Client: Which surface of the target does this binder cover? The target is a phage excisionase from Betaproteobacteria, and the binder is a 94-residue minibinder.

Target sequence: MKWVKLTKYCALSGDTPDAVYAKNRKRIWIEGIHYRKVEDGCIWINIEEVEKWVAQVPVQPQQRHVA

Starting binder: SMSVADYKDLAYSALAAGKSFEQAGDTVIKALQGKSDAMIRNVTMIMVLIALPLINENEGDDEAEAEIIKTLKKIKRKLKKLRKKARAAEAANQ

Predicted starting complex, target first:
Amino acid sequence: MKWVKLTKYCALSGDTPDAVYAKNRKRIWIEGIHYRKVEDGCIWINIEEVEKWVAQVPVQPQQRHVA
Amino acid sequence: SMSVADYKDLAYSALAAGKSFEQAGDTVIKALQGKSDAMIRNVTMIMVLIALPLINENEGDDEAEAEIIKTLKKIKRKLKKLRKKARAAEAANQ
């Protein structure tokens, strides 16, 4: 199990802190599963759980209107 | 057709067979030819997530850590070019 600080995750993934905050706020990522807030305000990312999440998220092409 | 999980399994299978991280990345890039921008985007994230534990396992060995990061950046650049090609193809096939 690997935990990585939010800043390192963002630096290497290209995901932004704001995009992560949005996933957390929308409960797309769950505290205690995908991330953890520690008392000093730092966020740590659970790499294993995020990998599972990415692998299971449906991939949808850009939608075109049928009509 | 391959799912994101299938591309993940392809990368891990290459590593399990003794291939380097760069070789695993090149295998995945080859398999992603002609696939959608959305698929390539999600698989790019998978490659980052595979690399992060490798980088952490080599923390304290500056040369090894730097080499893995350099390789990841090379793979990300190749995937970025493939995404650009996919977006152009998708626009042309309206």

Consultant: It covers a largely nonpolar patch formed by two target helices, one bearing Tyr9, Leu12 and Ser13, the other Ile47, Val50, Val54 and Ala55. The target's Lys2, Lys8 and Glu51 add charges, and a loop carrying Val59 lies alongside. The binder's third helix makes most of the contacts, helped by its first and fourth. All structures and effects of swaps here are computed, not measured.

Client: Binder Pro53, in the third helix, rests against the target's Lys2 and Ile47. What does P53S do to binding?

Consultant: It strengthens predicted binding, so this design becomes the current lead, on which further swaps are made. Serine only grazes those residues, but binder Glu65 gains a salt bridge to target Lys8, replacing a hydrogen bond from binder Asn56. Removing proline may let the helix settle better.

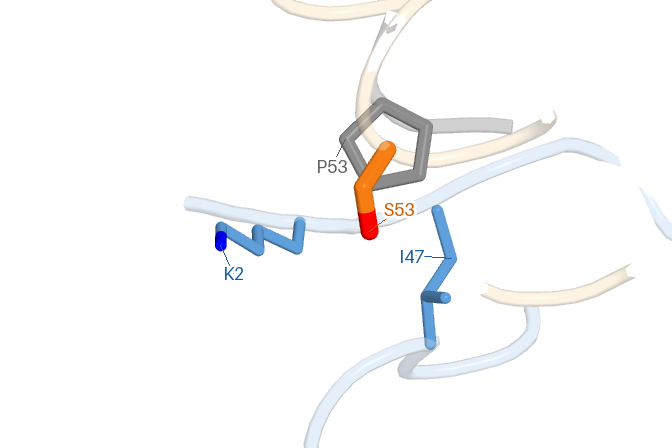
P53S beside target Lys2 and Ile47, with the old side chain gray, the new one orange and target residues blue. Only one of the repeated predictions is pictured each time, with dashes for its possible hydrogen bonds; the text follows the consensus of the predictions, so the two can differ.

Client: In the binder, Arg41 hydrogen-bonds to the backbone of target His65, Ile46 packs against target Val54, and Lys76 hydrogen-bonds to the backbone of target Leu12. Assess whether R41S, I46R and K76H together damage binding.

Consultant: They do; predicted binding suffers badly, and the binder can no longer be placed with confidence. Forcing arginine against a nonpolar patch could be costly, but the three effects cannot be separated.

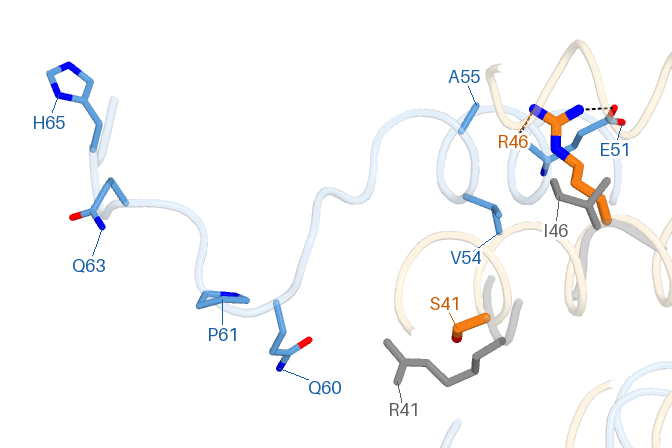
I46R and R41S near target Val54, Ala55, Gln60 and His65.

Client: Binder Leu72, in the fourth helix, leans on target Leu12. Does L72P reduce binding?

Consultant: Yes, sharply, according to the prediction. Proline keeps no stable contact with the target and, lacking a backbone hydrogen-bond donor, probably disrupts its helix too.

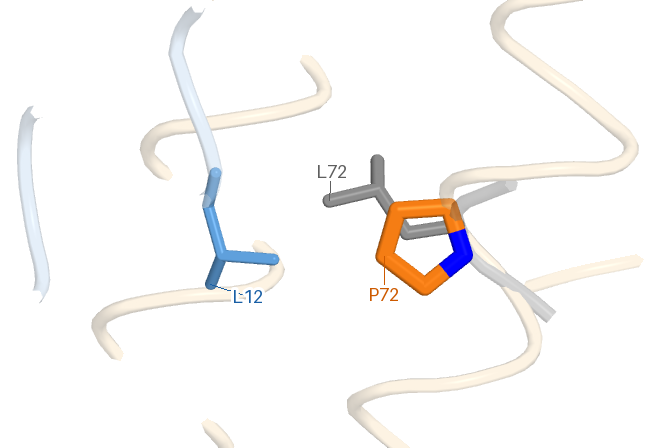
L72P beside target Leu12.

Client: Binder Val48 touches the target's Leu12 and Ser13, Leu52 touches its Lys8, Tyr9, Leu12 and Ile47, and Asn56 now hydrogen-bonds to its Trp3 backbone. In what direction, if any, would V48F, L52T and N56L move binding?

Consultant: Steeply downward, as modelled. Phe48 keeps only Ser13, Thr52 keeps Leu12 and Ile47, and Leu56 meets target Lys2 and Val4. Binder Leu72 and Lys76 also let go of Leu12. The fit around that leucine seems disturbed, though no single swap can be blamed.

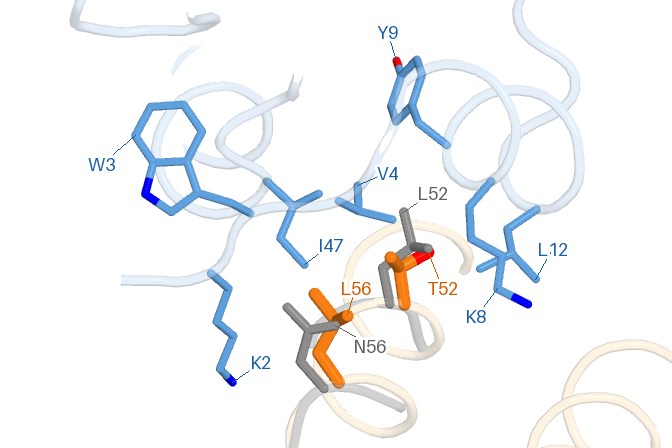
L52T and N56L near target Lys2, Trp3, Val4, Tyr9, Leu12 and Ile47.

Client: Take binder Asn56 alone, with its hydrogen bond to the target's Trp3 backbone. Does N56L leave affinity intact?

Consultant: Predicted affinity actually increases, making this the current lead. Leucine packs against target Lys2, Val4 and Ile47, and that nonpolar cover apparently outweighs the hydrogen bond. This points to V48F, L52T or both as the trouble in the previous design.

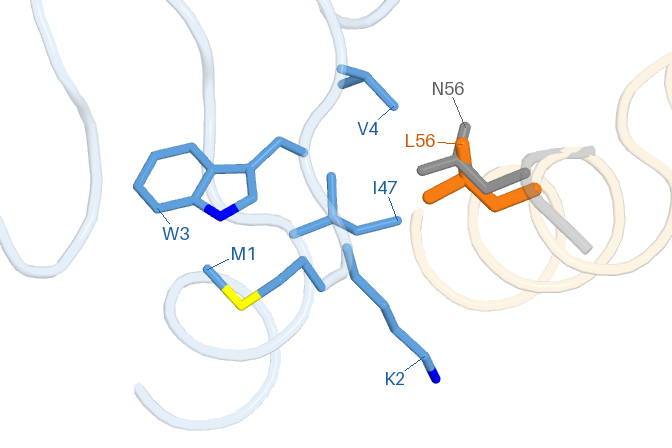
N56L among target Lys2, Trp3, Val4 and Ile47.

Client: Binder Ala38, in the third helix, just brushes target Val59. Does A38L favour binding or disfavour it?

Consultant: Neither, the predictions suggest, so alanine stays. Leucine does pack against Val59, but extra contact with this outlying loop seems to add little.

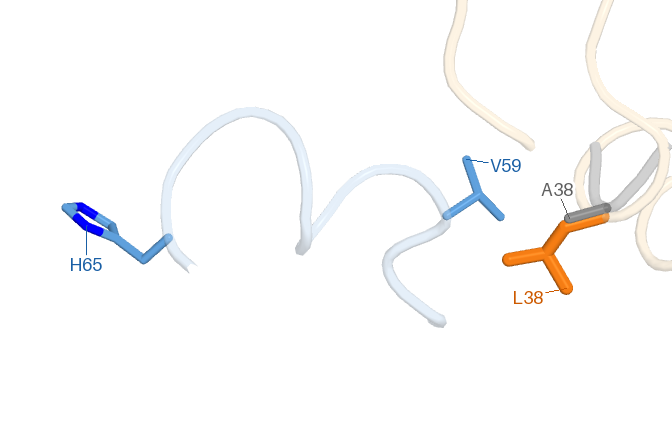
A38L near target Val59 and His65.

Client: Binder Leu56 sits against target Lys2, Val4 and Ile47. What does L56F do to binding?

Consultant: It weakens predicted binding. Phenylalanine keeps only Lys2, and a new salt bridge from binder Glu57 to that lysine does not compensate. The rigid ring probably fits this nook less well than leucine.

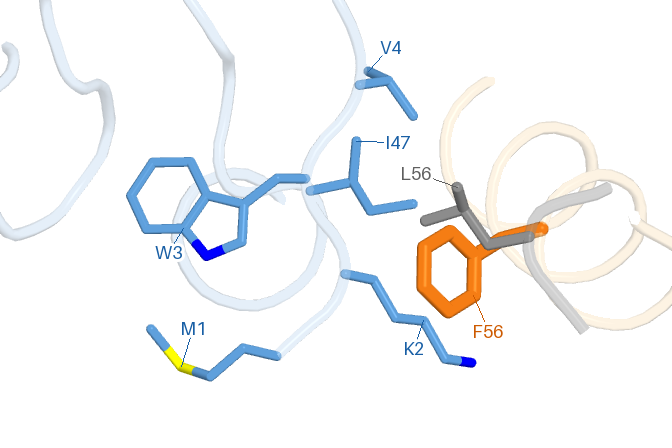
L56F near target Lys2, Val4 and Ile47.

Client: Binder Glu65, in the fourth helix, forms a salt bridge with target Lys8. Assess whether E65W damages binding.

Consultant: It does, severely, in the prediction. Tryptophan finds no lasting contact with the target. Losing the charge pair is the likely cause, though the added bulk may contribute.

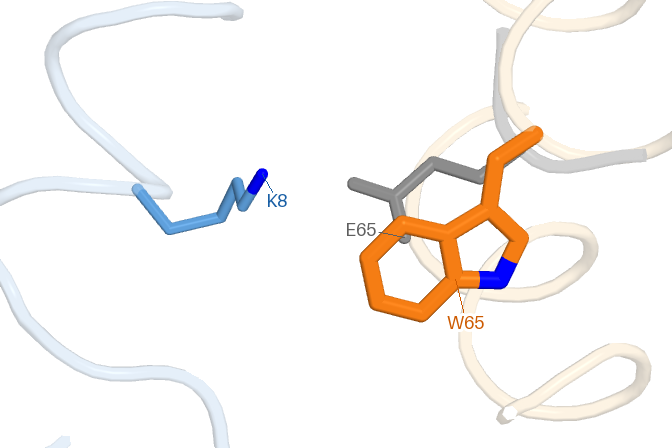
E65W beside target Lys8.

Client: Binder Ile46, in the third helix, rests on target Val54. Does I46A reduce binding?

Consultant: Yes, a large reduction is predicted. Alanine scarcely reaches Val54, and binder Lys8 loses contact with target Ala55. This spot seems to need a sizeable nonpolar side chain.

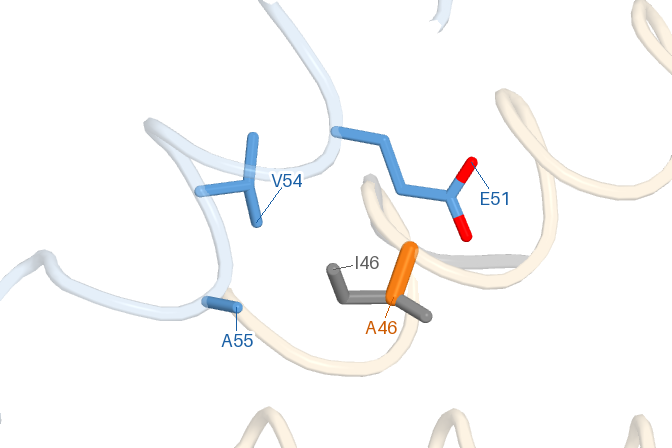
I46A near target Glu51, Val54 and Ala55.

Client: Binder Met45 spans target Ser13 and Val54, Leu52 covers target Tyr9, Leu12 and Ile47, and Leu56 meets target Lys2, Val4 and Ile47. Which way, if any, would M45I, L52M and L56V move binding?

Consultant: Far downward, as computed. Met52 keeps the same partners, but Ile45 loses Ser13 and Val56 retains only Lys2. The two shorter, beta-branched side chains may lack reach, although the swaps are not isolated here.

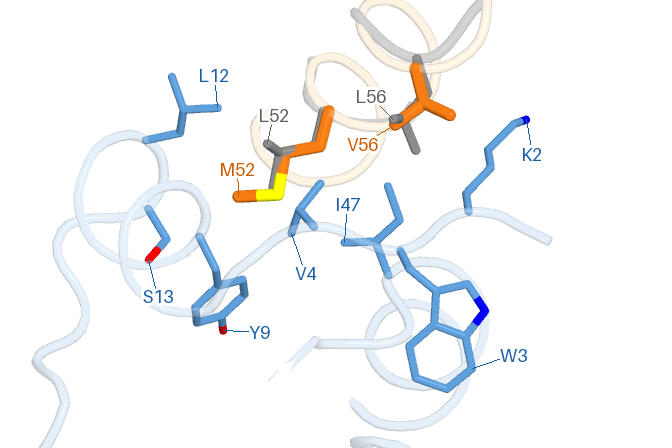
L52M and L56V near target Lys2, Val4, Tyr9, Leu12 and Ile47.

Client: Consider binder Met45 by itself, between target Ser13 and Val54. Does M45V leave affinity intact?

Consultant: No, predicted affinity drops. Valine holds Val54 but loses Ser13, as isoleucine did. Methionine's length probably lets it bridge the two target helices.

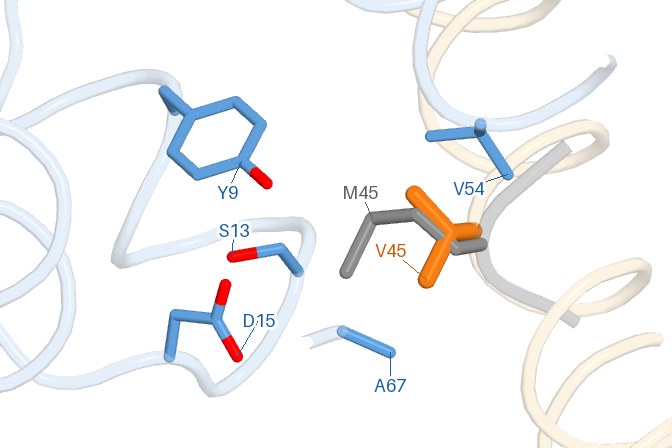
M45V near target Tyr9, Ser13 and Val54.

Client: Binder Lys8, in the first helix, touches target Glu51 and Ala55. Binder Asn42 skims target Val54, Val57 and Val59, while binder Leu49 packs against target Ile47, Val50 and Glu51. Do K8R, N42Q and L49M favour binding or disfavour it?

Consultant: They favour it in the prediction, and all three enter the current lead. Arg8 forms a salt bridge with Glu51, the longer Gln42 hydrogen-bonds to the backbone of Val54 and Val57, and Met49 adds target Tyr9. Binder Arg41 and Arg83 also gain hydrogen bonds, to the target's Gln60 backbone and Gln62 respectively. Better reach may explain the gain, but the credit belongs to the set.

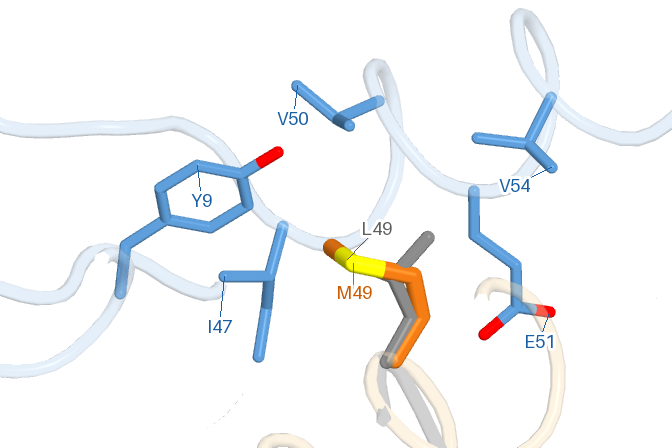
L49M among target Tyr9, Ile47, Val50, Glu51 and Val54.

Client: Binder Arg8 now pairs with target Glu51. What does R8H do to binding?

Consultant: It is expected to weaken binding. Histidine hydrogen-bonds to Glu51 and touches target Ala55, but the salt bridge is gone. A mostly neutral ring is probably a poorer partner for that carboxylate.

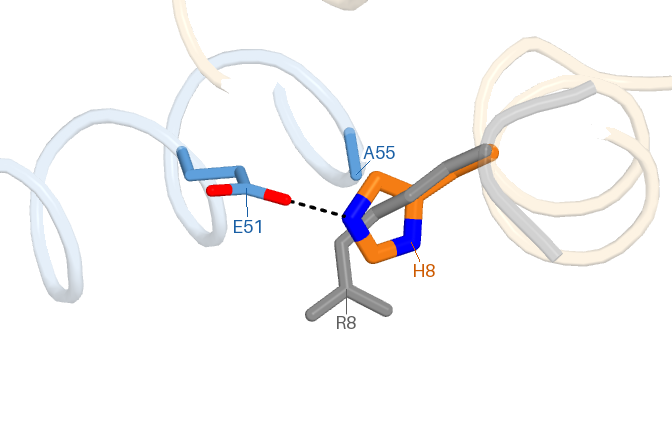
R8H beside target Glu51 and Ala55.

Client: Binder Ala38 grazes the target loop from Val59 to Pro61, Met49 contacts target Tyr9, Ile47, Val50 and Glu51, and Ile55 brushes target Lys8 and Leu12. Assess whether A38R, M49F and I55L damage binding.

Consultant: They do; modelled binding suffers greatly. Phe49 keeps the same partners, Leu55 hardly touches Leu12, and Arg38 hydrogen-bonds to the backbone of target Pro58. Meanwhile binder Arg41 and Gln42 lose their hydrogen bonds to the target backbone. Added bulk may displace the loop, but which swap is responsible is unclear.

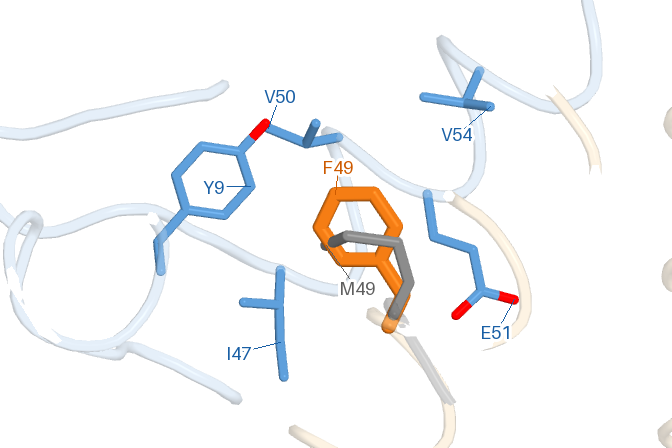
M49F among target Tyr9, Ile47, Val50, Glu51 and Val54.

Client: Binder Lys35, in a loop, has no regular target contact. Met49 has the partners just named, and Ser53 lies lightly against target Lys2, Ile47 and Glu51. Do K35R, M49L and S53R reduce binding?

Consultant: No, predicted binding holds, and the current lead is unchanged. Arg35 makes no stable contact either, and Leu49 trades target Tyr9 for Val54. Arg53 forms salt bridges with target Glu48 and Glu51 but sits near the positive Lys2, so gains and losses may cancel.

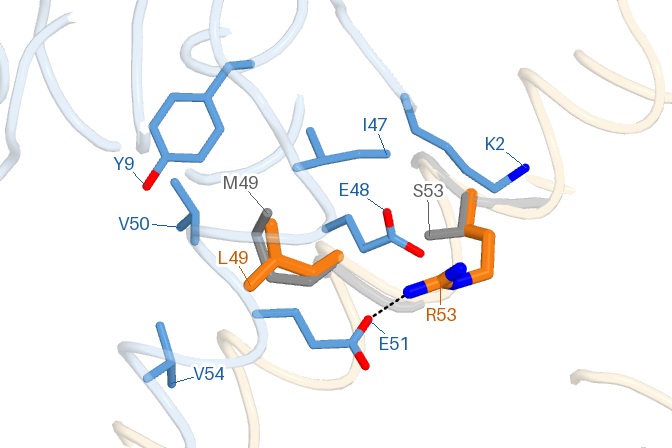
M49L and S53R near target Lys2, Tyr9, Glu48, Glu51 and Val54.

Client: Binder Asp37, in the third helix, only just reaches target Gln62. In what direction, if any, would D37S move binding?

Consultant: In none; computed binding stays about level, and aspartate is kept. Serine loses that faint contact, which presumably contributed little.

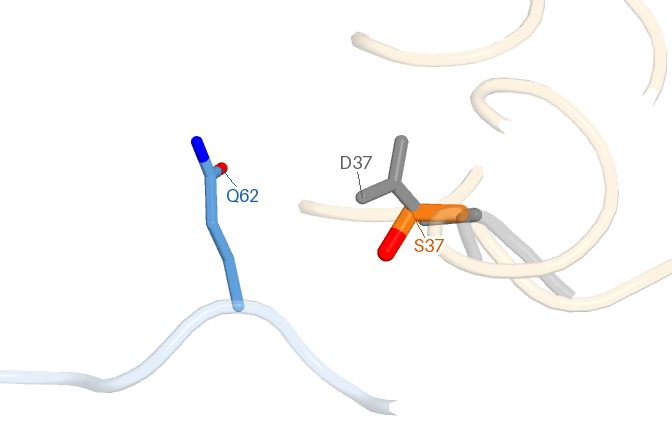
D37S near target Gln62.

Client: Binder Val4, in the first helix, sits against target Ala55. Does V4F leave affinity intact?

Consultant: No, predicted affinity falls a long way. Phenylalanine still touches Ala55, but binder Ile46 loses that contact, Gln42 slips off target Val59, and Arg41 loses its bond to target Gln60. The ring probably crowds this corner.

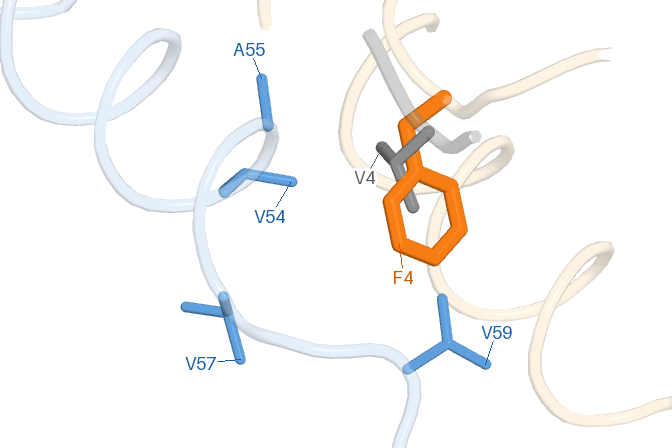
V4F near target Val54, Ala55, Val57 and Val59.

Client: Binder Arg8 pairs with target Glu51, Asp37 grazes target Gln62, and Leu72 packs against target Leu12. Do R8E, D37F and L72R favour binding or disfavour it?

Consultant: They disfavour it, as modelled. Phe37 packs against Gln62 and Arg72 hydrogen-bonds to the Leu12 backbone, but Glu8 puts a negative charge beside Glu51. Binder Met45 and Val48 also lose contacts. Repulsion would fit the R8H result, though the other swaps may share the blame.

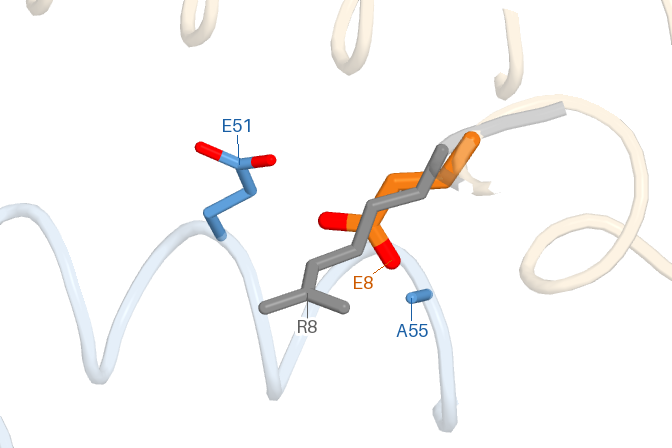
R8E beside target Glu51 and Ala55.

Client: Binder Val48, in the third helix, lies against target Leu12 and Ser13. What does V48L do to binding?

Consultant: It greatly weakens predicted binding. Leucine adds target Tyr9, but binder Met49 and Leu52 lose that tyrosine, and Met45 loses Ser13. The larger side chain seems to displace its neighbours, which would also fit the design containing V48F.

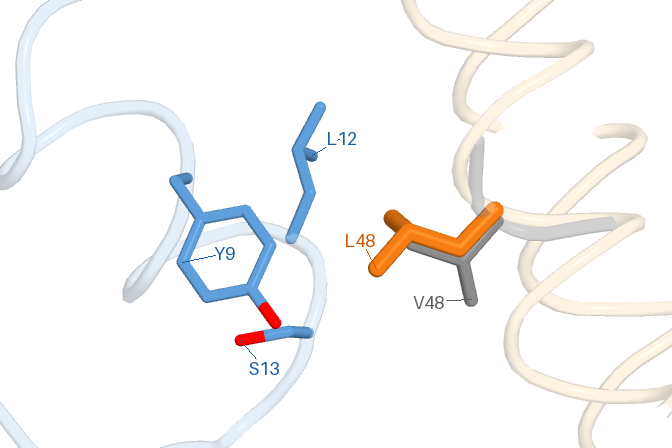
V48L near target Tyr9, Leu12 and Ser13.

Client: Which design is best overall, and what does this target want from a binder?

Consultant: The best carries P53S, N56L, K8R, N42Q and L49M. Its predicted binding is far better than the start's, and its interface is modelled with confidence.

Final binder: SMSVADYRDLAYSALAAGKSFEQAGDTVIKALQGKSDAMIRQVTMIMVMIALSLILENEGDDEAEAEIIKTLKKIKRKLKKLRKKARAAEAANQ

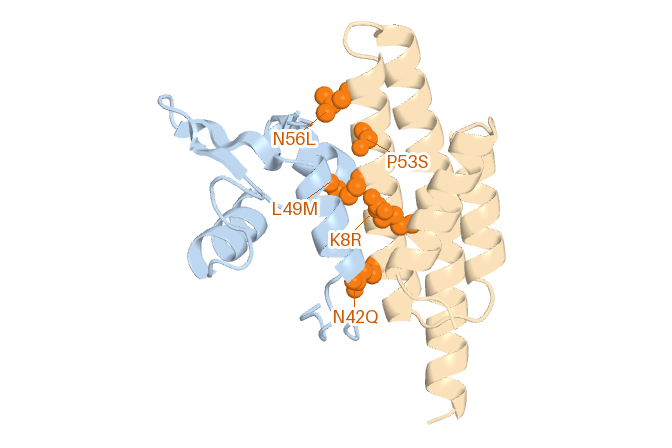
The final complex, with the target pale blue, the binder pale orange and side chains that differ from the start as orange spheres.

Consultant: The predictions favour a closely fitted nonpolar face on the binder's third helix. That means a long Met45 bridging target Ser13 and Val54, Ile46 on Val54, a compact Val48 against Leu12, and Leu56 against the target's Val4 and Ile47. Binder Leu52 and methionine or leucine at 49 complete the face, though neither position is tested alone.

Around it, they favour complementary charges, with binder Arg8 facing target Glu51 and binder Glu65 facing target Lys8. The best design also has binder Arg41 and Gln42 bonding to the target backbone, and Leu72 and Lys76 holding target Leu12. Binder positions 35, 37 and 38 accept some change with little effect.

The predictions argue against proline at binder positions 53 and 72, extra bulk at 4, 48 and 56, shorter side chains at 45 and 46, and giving up either charge pair.